# Editing a nanobody against the DNA-binding protein GAH_00148

The target is the DNA-binding protein GAH_00148, or possibly one domain of it. The site comprises helical surfaces, where small and branched hydrophobic side chains lie among polar and charged ones, and an adjoining loop. The binder is a 121-residue nanobody, numbered sequentially along its chain. All structures and binding outcomes here are computed predictions, with no measurements behind them.

Target sequence: MDDLEEIRRRKLMELQAQRQKELEELARQEEMARKIQEQKKAILRVILEPEARERLTRIRLAHPEVAEAVENQLIALAQSGRLRSKISDEMLKEILRRAMPQKRETKIIRK

Starting nanobody: QVQLQESGGGVVGPGGSLRLACAFSGRTSGILFVAWFRQTPGEERDFVAAILLGSGITSYGDFVEGRFTITRDNAKNTVNLQMNFLKPEDTADYYCAAGRVTSSLGLEFYWGQGTQVTVSS

Modelled complex:
């Protein structure tokens, strides 16, 4: 009888300890993600003209997977040594056009 | 792995100049860019300037307004920040940072310890 109560109490303590560990791990993962994003922002400031950087920020809000793919391509371009000048807004628009599915419906509700 | 050391901070009057240096050593192969940031107590770090080491492309924060120039010295593994026409609002701790690309296209970011710049009015 008392053994059942003790087993239940031990399980509750184990569950509470596991929850605390999970919360600590989640906080660590969030901090790592924030650091990675800060690092990407630093390089993008060098690679992109201001207008292009602002456009990519807006794209990240609406289409984060497209923004991530484009950001990785830009970092690779810079690492390869092929970048001769900052990427203008016009150049970024062309890169985005190629990275997104073929679009003929911009005539619908697009700003 | 990459070690950064800032120097050149100090106290200067308004309108004065300072030249900050960031020396980097250790495993310096693959460093893509070096940047300067600044921070005042209670605020987030603010972007000052950066340079791509391969191409020499530079970028500056809006508040710089042509007053600062970032350059590199390949022979000494040093990146310099020439700061002219300093204002009291330029008072901050200045940090250099380096970004190195890993084999998986990840970015490793290294920070210096910082150097204090004070522009007294």
């Amino acid at each position: 009888m008392d053994d059942l109560e003790e087993i239940r109490r031990r399980k509750l303590m184990e569950l509470q300890a596991q929850r605390q560990k999970e919360l600590e791990e989640l906080a660590r993962q969030e901090e790592m993600a924030r650091k990675i994003q800060e690092q990407k922002k630093a390089i993008l400031r060098v690679i992109l003209e201001p207008e292009a950087r602002e456009r990519l920020t807006r794209i990240r809000l609406a289409h984060p997977e497209v923004a991530e793919a484009v950001e990785n391509q830009l970092i690779a371009l810079a690492q390869s040594g092929r970048l001769r000048s900052k990427i203008s807004d016009e150049m970024l628009k062309e890169i985005l056009r190629r990275a997104m599915p073929q679009k003929r419906e911009t005539k619908i509700i697009r700003k | 792995q990459v070690q950064l050391q800032e120097s050149g901070g100090g106290v200067v009057g308004p309108g004065g100049s300072l030249r900050l240096a960031c020396a980097f050593s250790g495993r310096t192969s693959g460093i893509l860019f070096v940047a300067w940031f600044r921070q005042t107590p209670g605020e987030e770090r603010d972007f000052v300037a950066a340079i791509l080491l391969g191409s020499g492309i530079t970028s500056y924060g809006d508040f710089v307004e042509g007053r600062f120039t970032i350059t590199r010295d390949n022979a000494k593994n040093t990146v310099n920040l020439q700061m002219n026409f300093l204002k009291p609002e330029d008072t901050a701790d200045y940090y250099c940072a380096a970004g190195r690309v890993t084999s998986s296209l990840g970015l490793e970011f290294y920070w210096g310890q910082g150097t204090q710049v004070t522009v007294s009015s």

At the outset, the binder's CDR1 residues L32 and F33 together cover target A42, I43 and A78. CDR2 runs alongside target V46 and the loop from L83 to K86, while framework F47 rests against target R45. In CDR3, V101 meets target Q79, and F109 meets target Q39 and A42. Each round edits the best design so far, called the current lead.

## 1. A97S

The first round replaces A97, a CDR3 residue with no lasting target contact, with serine. The A97S variant is predicted to bind the target far better and becomes the current lead.

The new hydroxyl can hydrogen-bond, and S97 now does so with target Q39. The framework also engages: binder F37 meets target E38, while binder R45 lies against target K35 and forms a salt bridge with target E31. The gain may owe more to this wider seating than to the hydrogen bond itself.

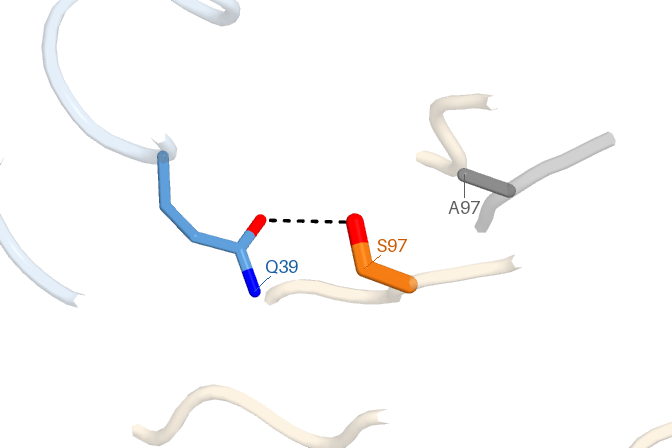
A97S beside target Q39, with the old side chain gray, the new one orange and target residues blue. Each close-up shows one of several predicted models, with close polar atoms joined by dashes; the text goes by what most predictions agree on, which may be fewer bonds.

## 2. I57L

I57, in CDR2, touches target V46 and the loop from L83 to K86; this edit moves its branch point outward. The I57L variant is predicted to be a stronger binder than the current lead and is carried forward.

L57 retains only target L83 and S85, and binder S59 loses its hydrogen bond to target K86. Leucine may fit the loop more comfortably, but the contacts do not explain the gain.

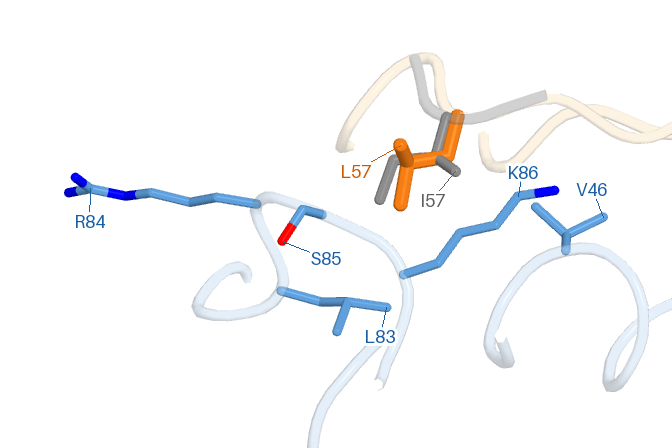
I57L with target V46 and L83 to K86.

## 3. S55N

S55N puts an amide at a CDR2 position that only grazes target L83. In the model, it would seem that the edit leaves affinity about where it was, and it is not kept.

N55 hydrogen-bonds to the backbone of target L83, and binder L32 gains contact with target Q79. A bond at the interface's edge may merely replace one to water.

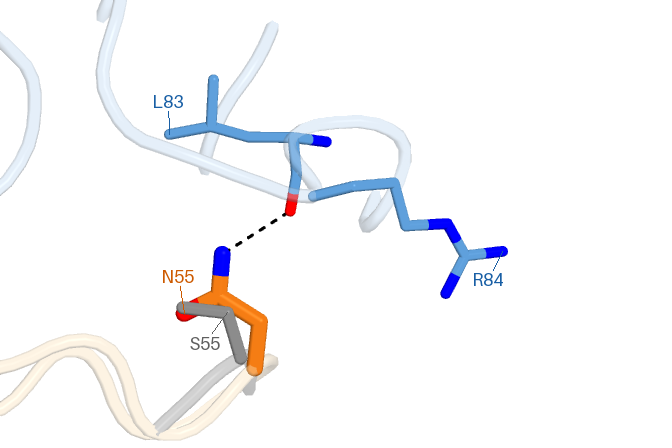
S55N near target L83 and R84.

## 4. L32T

L32T shortens a CDR1 side chain that rests on target I43 and A78. The prediction is that it may render the binder less potent at binding than the current lead, so leucine stays.

T32 turns to target Q79, touching it and forming a hydrogen bond. Binder F33, L52 and L107 gain contacts with target A42, A78 and K40, respectively, although F33 leaves target Q39. These gains apparently cannot replace leucine's cover of a hydrophobic patch.

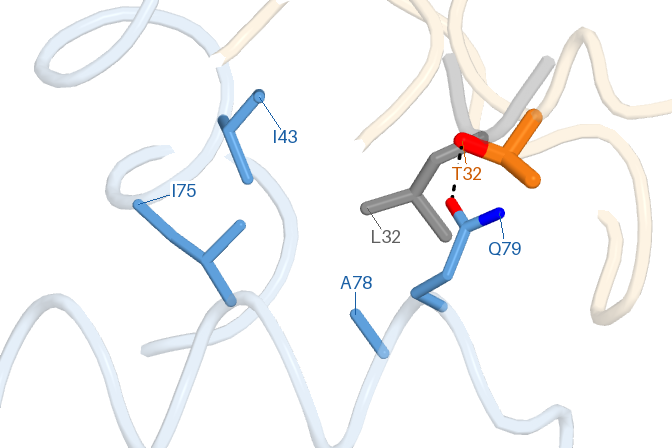
L32T with target I43, I75, A78 and Q79.

## 5. L32G/T58F

L32G removes the side chain lying on target I43 and A78, while T58F enlarges a CDR2 residue whose backbone hydrogen-bonds to target K86. The pair weakens predicted binding and is set aside.

F58 keeps the backbone bond, but G32 merely brushes target Q79. Binder V101 gains a backbone hydrogen bond to that glutamine, and binder F33 again leaves target Q39. Losing leucine is a plausible cause, given round 4, though T58F may contribute.

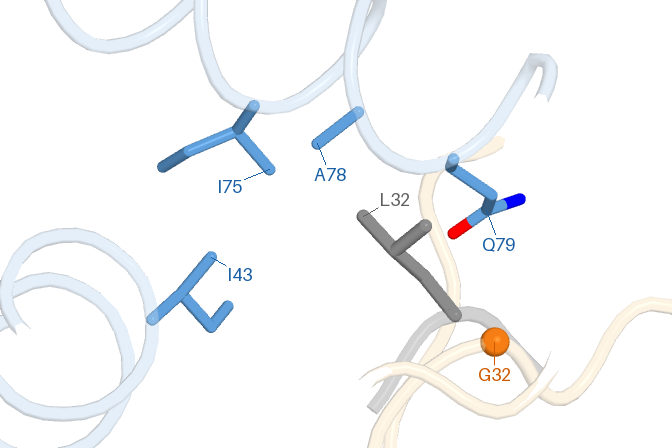
L32G with target I43, I75, A78 and Q79.

## 6. F33L/S55I

F33L removes a CDR1 ring that contacts target Q39 and I43, and S55I adds hydrophobic bulk where serine skims target L83. When introduced together, they greatly impair predicted binding, and neither is kept.

L33 touches target A42, I43 and V46, and I55 touches target L83 and R84. Binder L57 shifts from target L83 to K86, while binder F37 and R45 lose their hold on target Q39 and K35, respectively. Removing the ring may unseat the framework, but the two edits cannot be separated here.

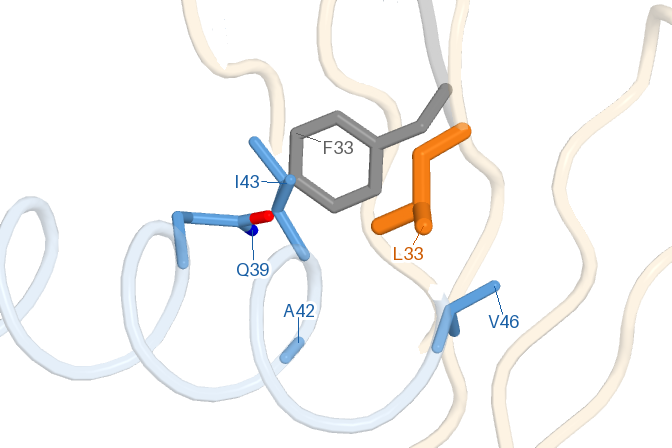
F33L with target Q39, A42, I43 and V46.

## 7. G99L/F109Y

Both edits lie in CDR3, where G99 has no stable target contact and F109 now rests on target I36 and Q39. The G99L/F109Y variant probably binds better, according to the model, and becomes the current lead.

L99 lightly touches target Q39, I43 and I75, and Y109 adds target K40 to the ring's existing partners. Binder F33 leaves target Q39 and gains A42 and V46. Meanwhile, binder L32 loses target I43, binder L52 loses target V46, and binder R45 approaches the like-charged target R34. Leucine might fill space or stiffen the loop, and tyrosine might suit the polar surroundings; neither can be credited alone.

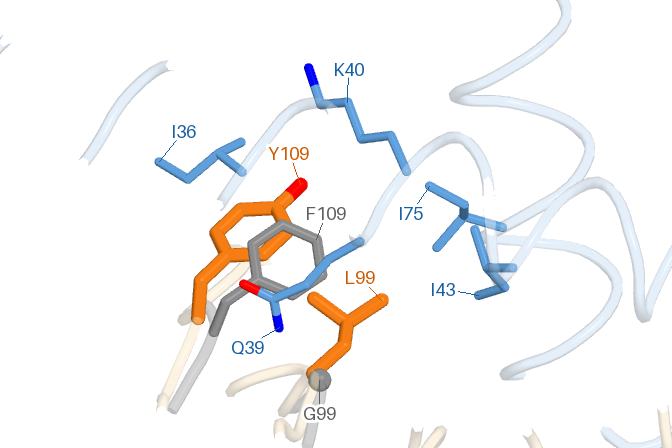
G99L and F109Y with target I36, Q39, K40, I43 and I75.

## 8. V34I/L105G

V34, in CDR1, makes no regular target contact, and L105, in CDR3, only brushes target Q79. The V34I/L105G variant is computed to be essentially no different from the current lead in binding and is not adopted.

Neither new residue engages the target, although binder R45 draws near the like-charged target K35. Both positions appear peripheral.

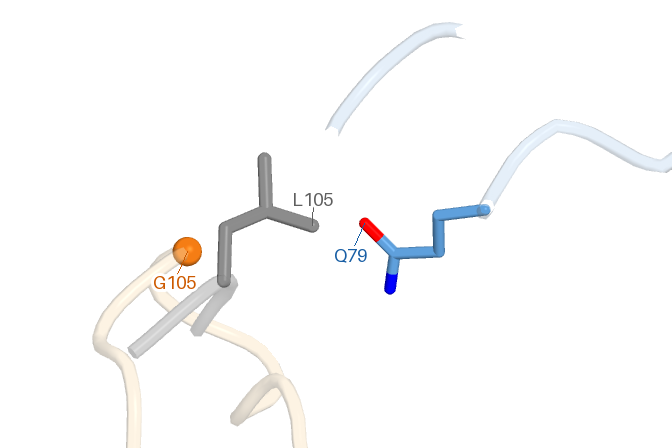
L105G near target Q79.

## 9. F33K/Y110I

F33K introduces a charge where the ring covers target A42, I43 and V46, while Y110I alters a CDR3 residue that grazes target Q39. It would seem that the pair leaves predicted affinity far lower, and the current lead stands.

The variant cannot be placed reliably on the target, so its contacts are unknown. Burying lysine against hydrophobic residues would be costly, but Y110I may share responsibility.

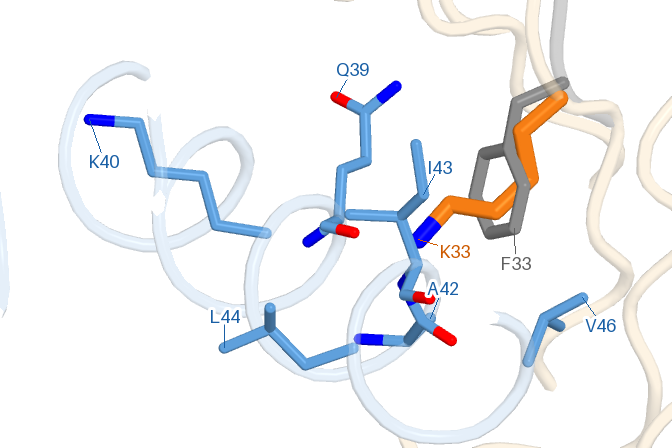
F33K laid onto the earlier design's pose, with target Q39, K40, A42, I43, L44 and V46.

## 10. S55N

S55N returns in the newer background, where serine still skims target L83. The model suggests that it may leave the binder about as potent at binding as the current lead, and serine is retained.

N55 again hydrogen-bonds to the backbone of target L83. As in round 3, the bond seems to add little.

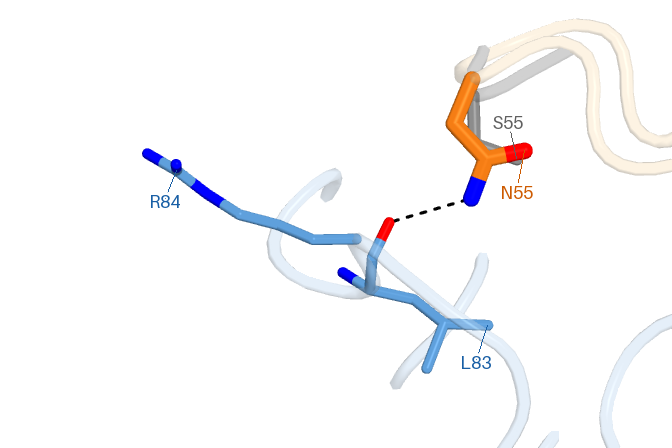
S55N in the newer background, near target L83 and R84.

## 11. S103R

S103R places a long, positive side chain at a CDR3 position without persistent target contact. It leaves predicted binding largely unchanged and is not kept.

R103 finds no steady partner either, presumably because it remains in solvent.

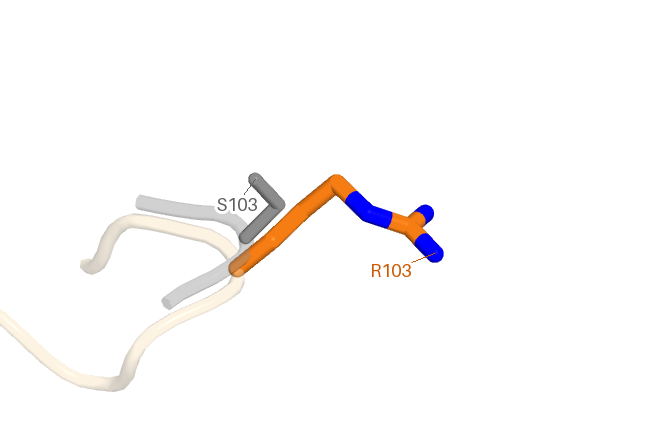
S103R, with no target residue close enough to be drawn.

## 12. E108Y

E108Y exchanges an acid for an aromatic ring at another CDR3 position lacking steady target contact. When introduced into this binder, it has no clear effect on predicted binding, so the current lead remains.

Y108 also stays off the target. Binder V101 gains a backbone hydrogen bond to target Q79 and binder L105 reaches target A76, apparently without net benefit.

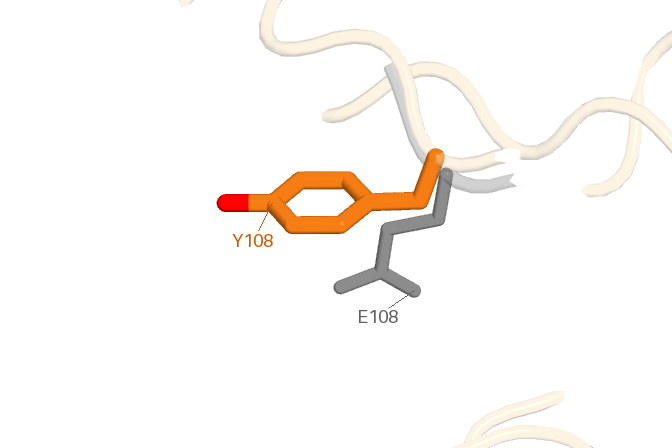
E108Y, with no target residue within drawing range.

## 13. S55L/L57K

These edits alter CDR2, where S55 brushes target L83 and L57 rests against target L83 and S85. The S55L/L57K variant is expected to bind worse and is discarded.

L55 settles against target L83, whereas K57 gives up leucine's contacts for a hydrogen bond to the backbone of target R84. Binder T58 loses its backbone bond to target K86. Lysine may be poorly suited to a loop already bearing positive charges, although its effect is not isolated.

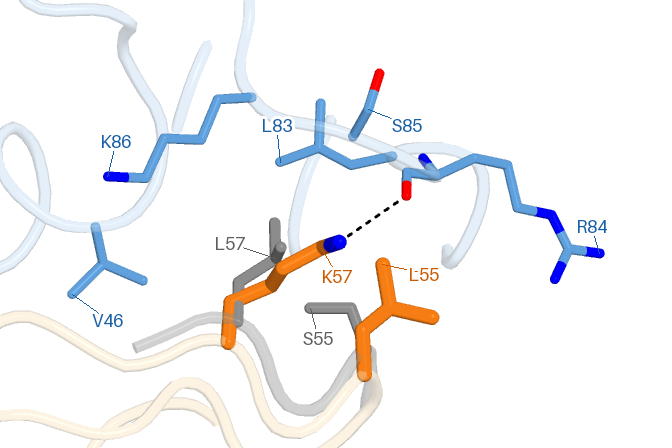
S55L and L57K with target V46 and L83 to K86.

## 14. S97A/Y109S

S97A reverses the first edit, at a residue now lying against target Q39, and Y109S removes the ring spanning target I36, Q39 and K40. The variant is predicted to bind much like the current lead and is not adopted.

A97 still touches target Q39, and S109 hydrogen-bonds to it. Binder L32 and L52 gain target I43, binder F33 trades target V46 for Q39, and binder R45 withdraws from target R34 and K35. The new hydroxyl and these rearrangements may offset what is removed. In this combination, at least, neither S97 nor a ring at 109 is indispensable.

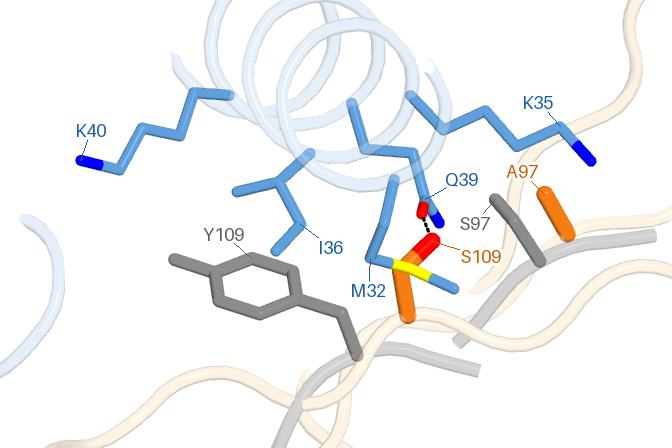
S97A and Y109S with target M32, K35, I36, Q39 and K40.

## 15. Y109I

Y109I replaces the same ring, on target I36, Q39 and K40, with a branched aliphatic side chain. By the model's account, it leaves affinity far lower, and tyrosine stays.

I109 keeps target I36 and Q39 but loses K40. Binder F37 leaves target Q39, and binder R45 loses both target K35 and its salt bridge to target E31. Binder L32 regains target I43 and S97 hydrogen-bonds to target Q39, without compensating. Since serine is tolerated alongside S97A, size alone seems an insufficient explanation; isoleucine's branching near the backbone may disturb the framework's seating.

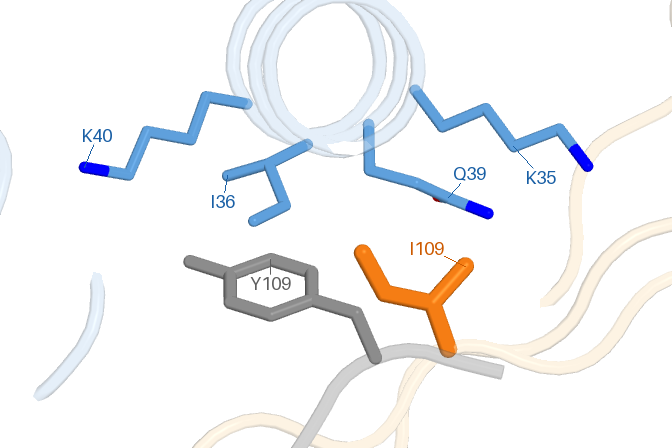
Y109I with target K35, I36, Q39 and K40.

## 16. S55T

S55T adds a methyl group to the CDR2 serine that grazes target L83. The edit may leave the binder about equally potent in predicted binding, and it is not retained.

T55 only brushes target G81 and L83, while binder L99 sits more firmly against target I43. The added methyl probably buries too little surface to matter.

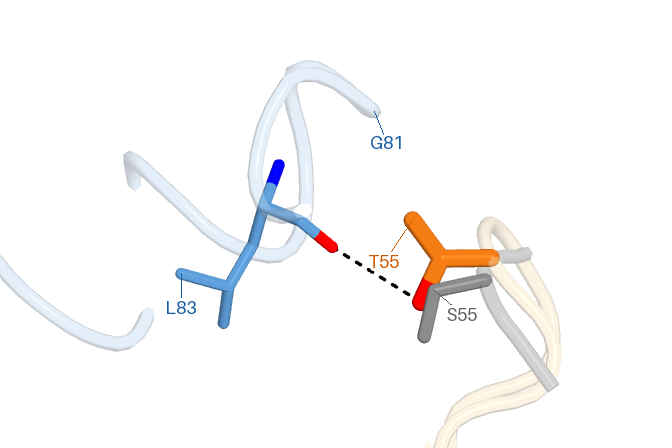
S55T near target G81 and L83.

## 17. F33I

F33I substitutes isoleucine for the CDR1 ring covering target A42, I43 and V46. It sharply weakens predicted binding, so phenylalanine stays.

I33 reaches only target I43, which binder L99 also meets. Binder F37 loses target Q39, and binder Y109 loses target K40. This single edit suggests, in keeping with rounds 6 and 9, that the broad ring supports neighboring contacts in a way hydrophobicity alone cannot.

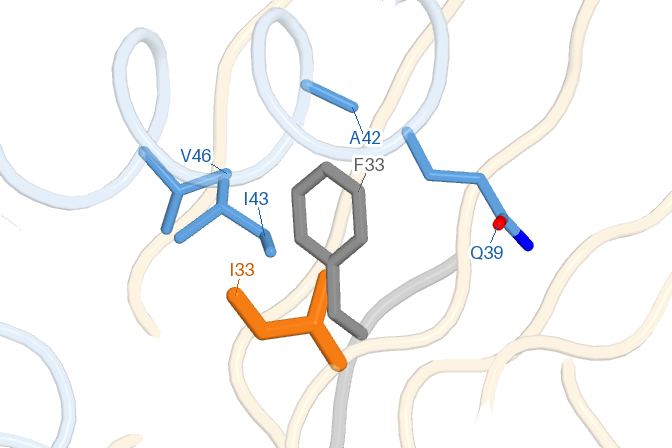
F33I with target Q39, A42, I43 and V46.

## 18. L57M/V101T

L57M lengthens the CDR2 side chain on target L83 and S85, and V101T adds a hydroxyl where CDR3 meets target Q79. Together they have little effect on predicted binding and are not carried forward.

M57 spreads across target V46 and L83 to K86, while T101 stays against target Q79 and hydrogen-bonds to it. As round 2 suggests, wider contact with this loop need not bring an advantage.

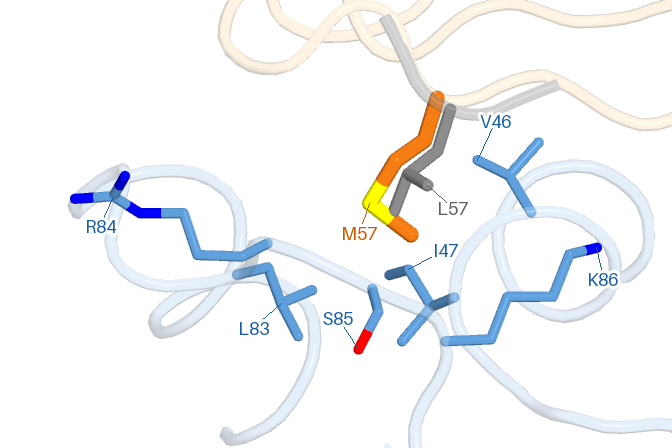
L57M with target V46, I47 and L83 to K86.

## The resulting design and what the target favors

The best design is that of round 7, carrying I57L/A97S/G99L/F109Y. It is predicted to bind far better than the starting nanobody, although its interface is modelled with only moderate confidence.

Final nanobody: QVQLQESGGGVVGPGGSLRLACAFSGRTSGILFVAWFRQTPGEERDFVAAILLGSGLTSYGDFVEGRFTITRDNAKNTVNLQMNFLKPEDTADYYCSALRVTSSLGLEYYWGQGTQVTVSS

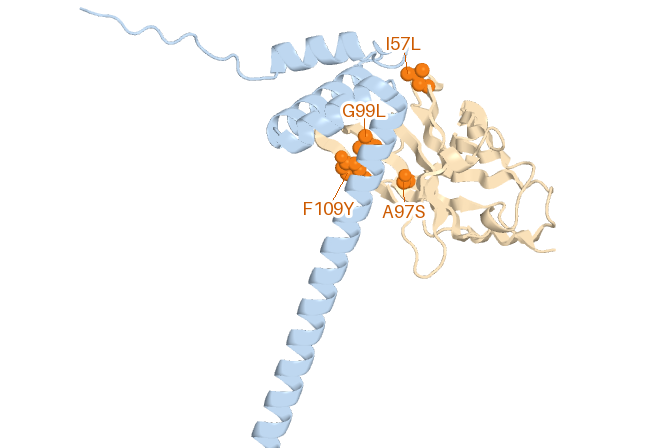
The final complex, with the target pale blue, the binder pale orange and the side chains that differ from the start as orange spheres.

The predictions favor hydrophobic cover of the target's helices: phenylalanine at binder position 33 over target A42, I43 and V46, and leucine at 32 beside target A78. Around target Q39, they favor serine at 97, with leucine at 99 and tyrosine at 109 as a pair, though A97 with S109 performs comparably. The framework extends this surface, with binder F37 against target E38 and Q39 and binder R45 forming salt bridges to target E31 and E38. At the target loop, leucine at 57 is preferred to isoleucine, alongside the backbone bond from binder T58 to target K86.

Small polar residues suffice at binder position 55, and the edits tried at 34, 103, 105 and 108 offer no predicted gain. The predictions argue against isoleucine at 33 or 109 and against shrinking L32. Less certainly, because they appear only in paired edits, they also disfavor leucine at 33 and lysine at 33 or 57.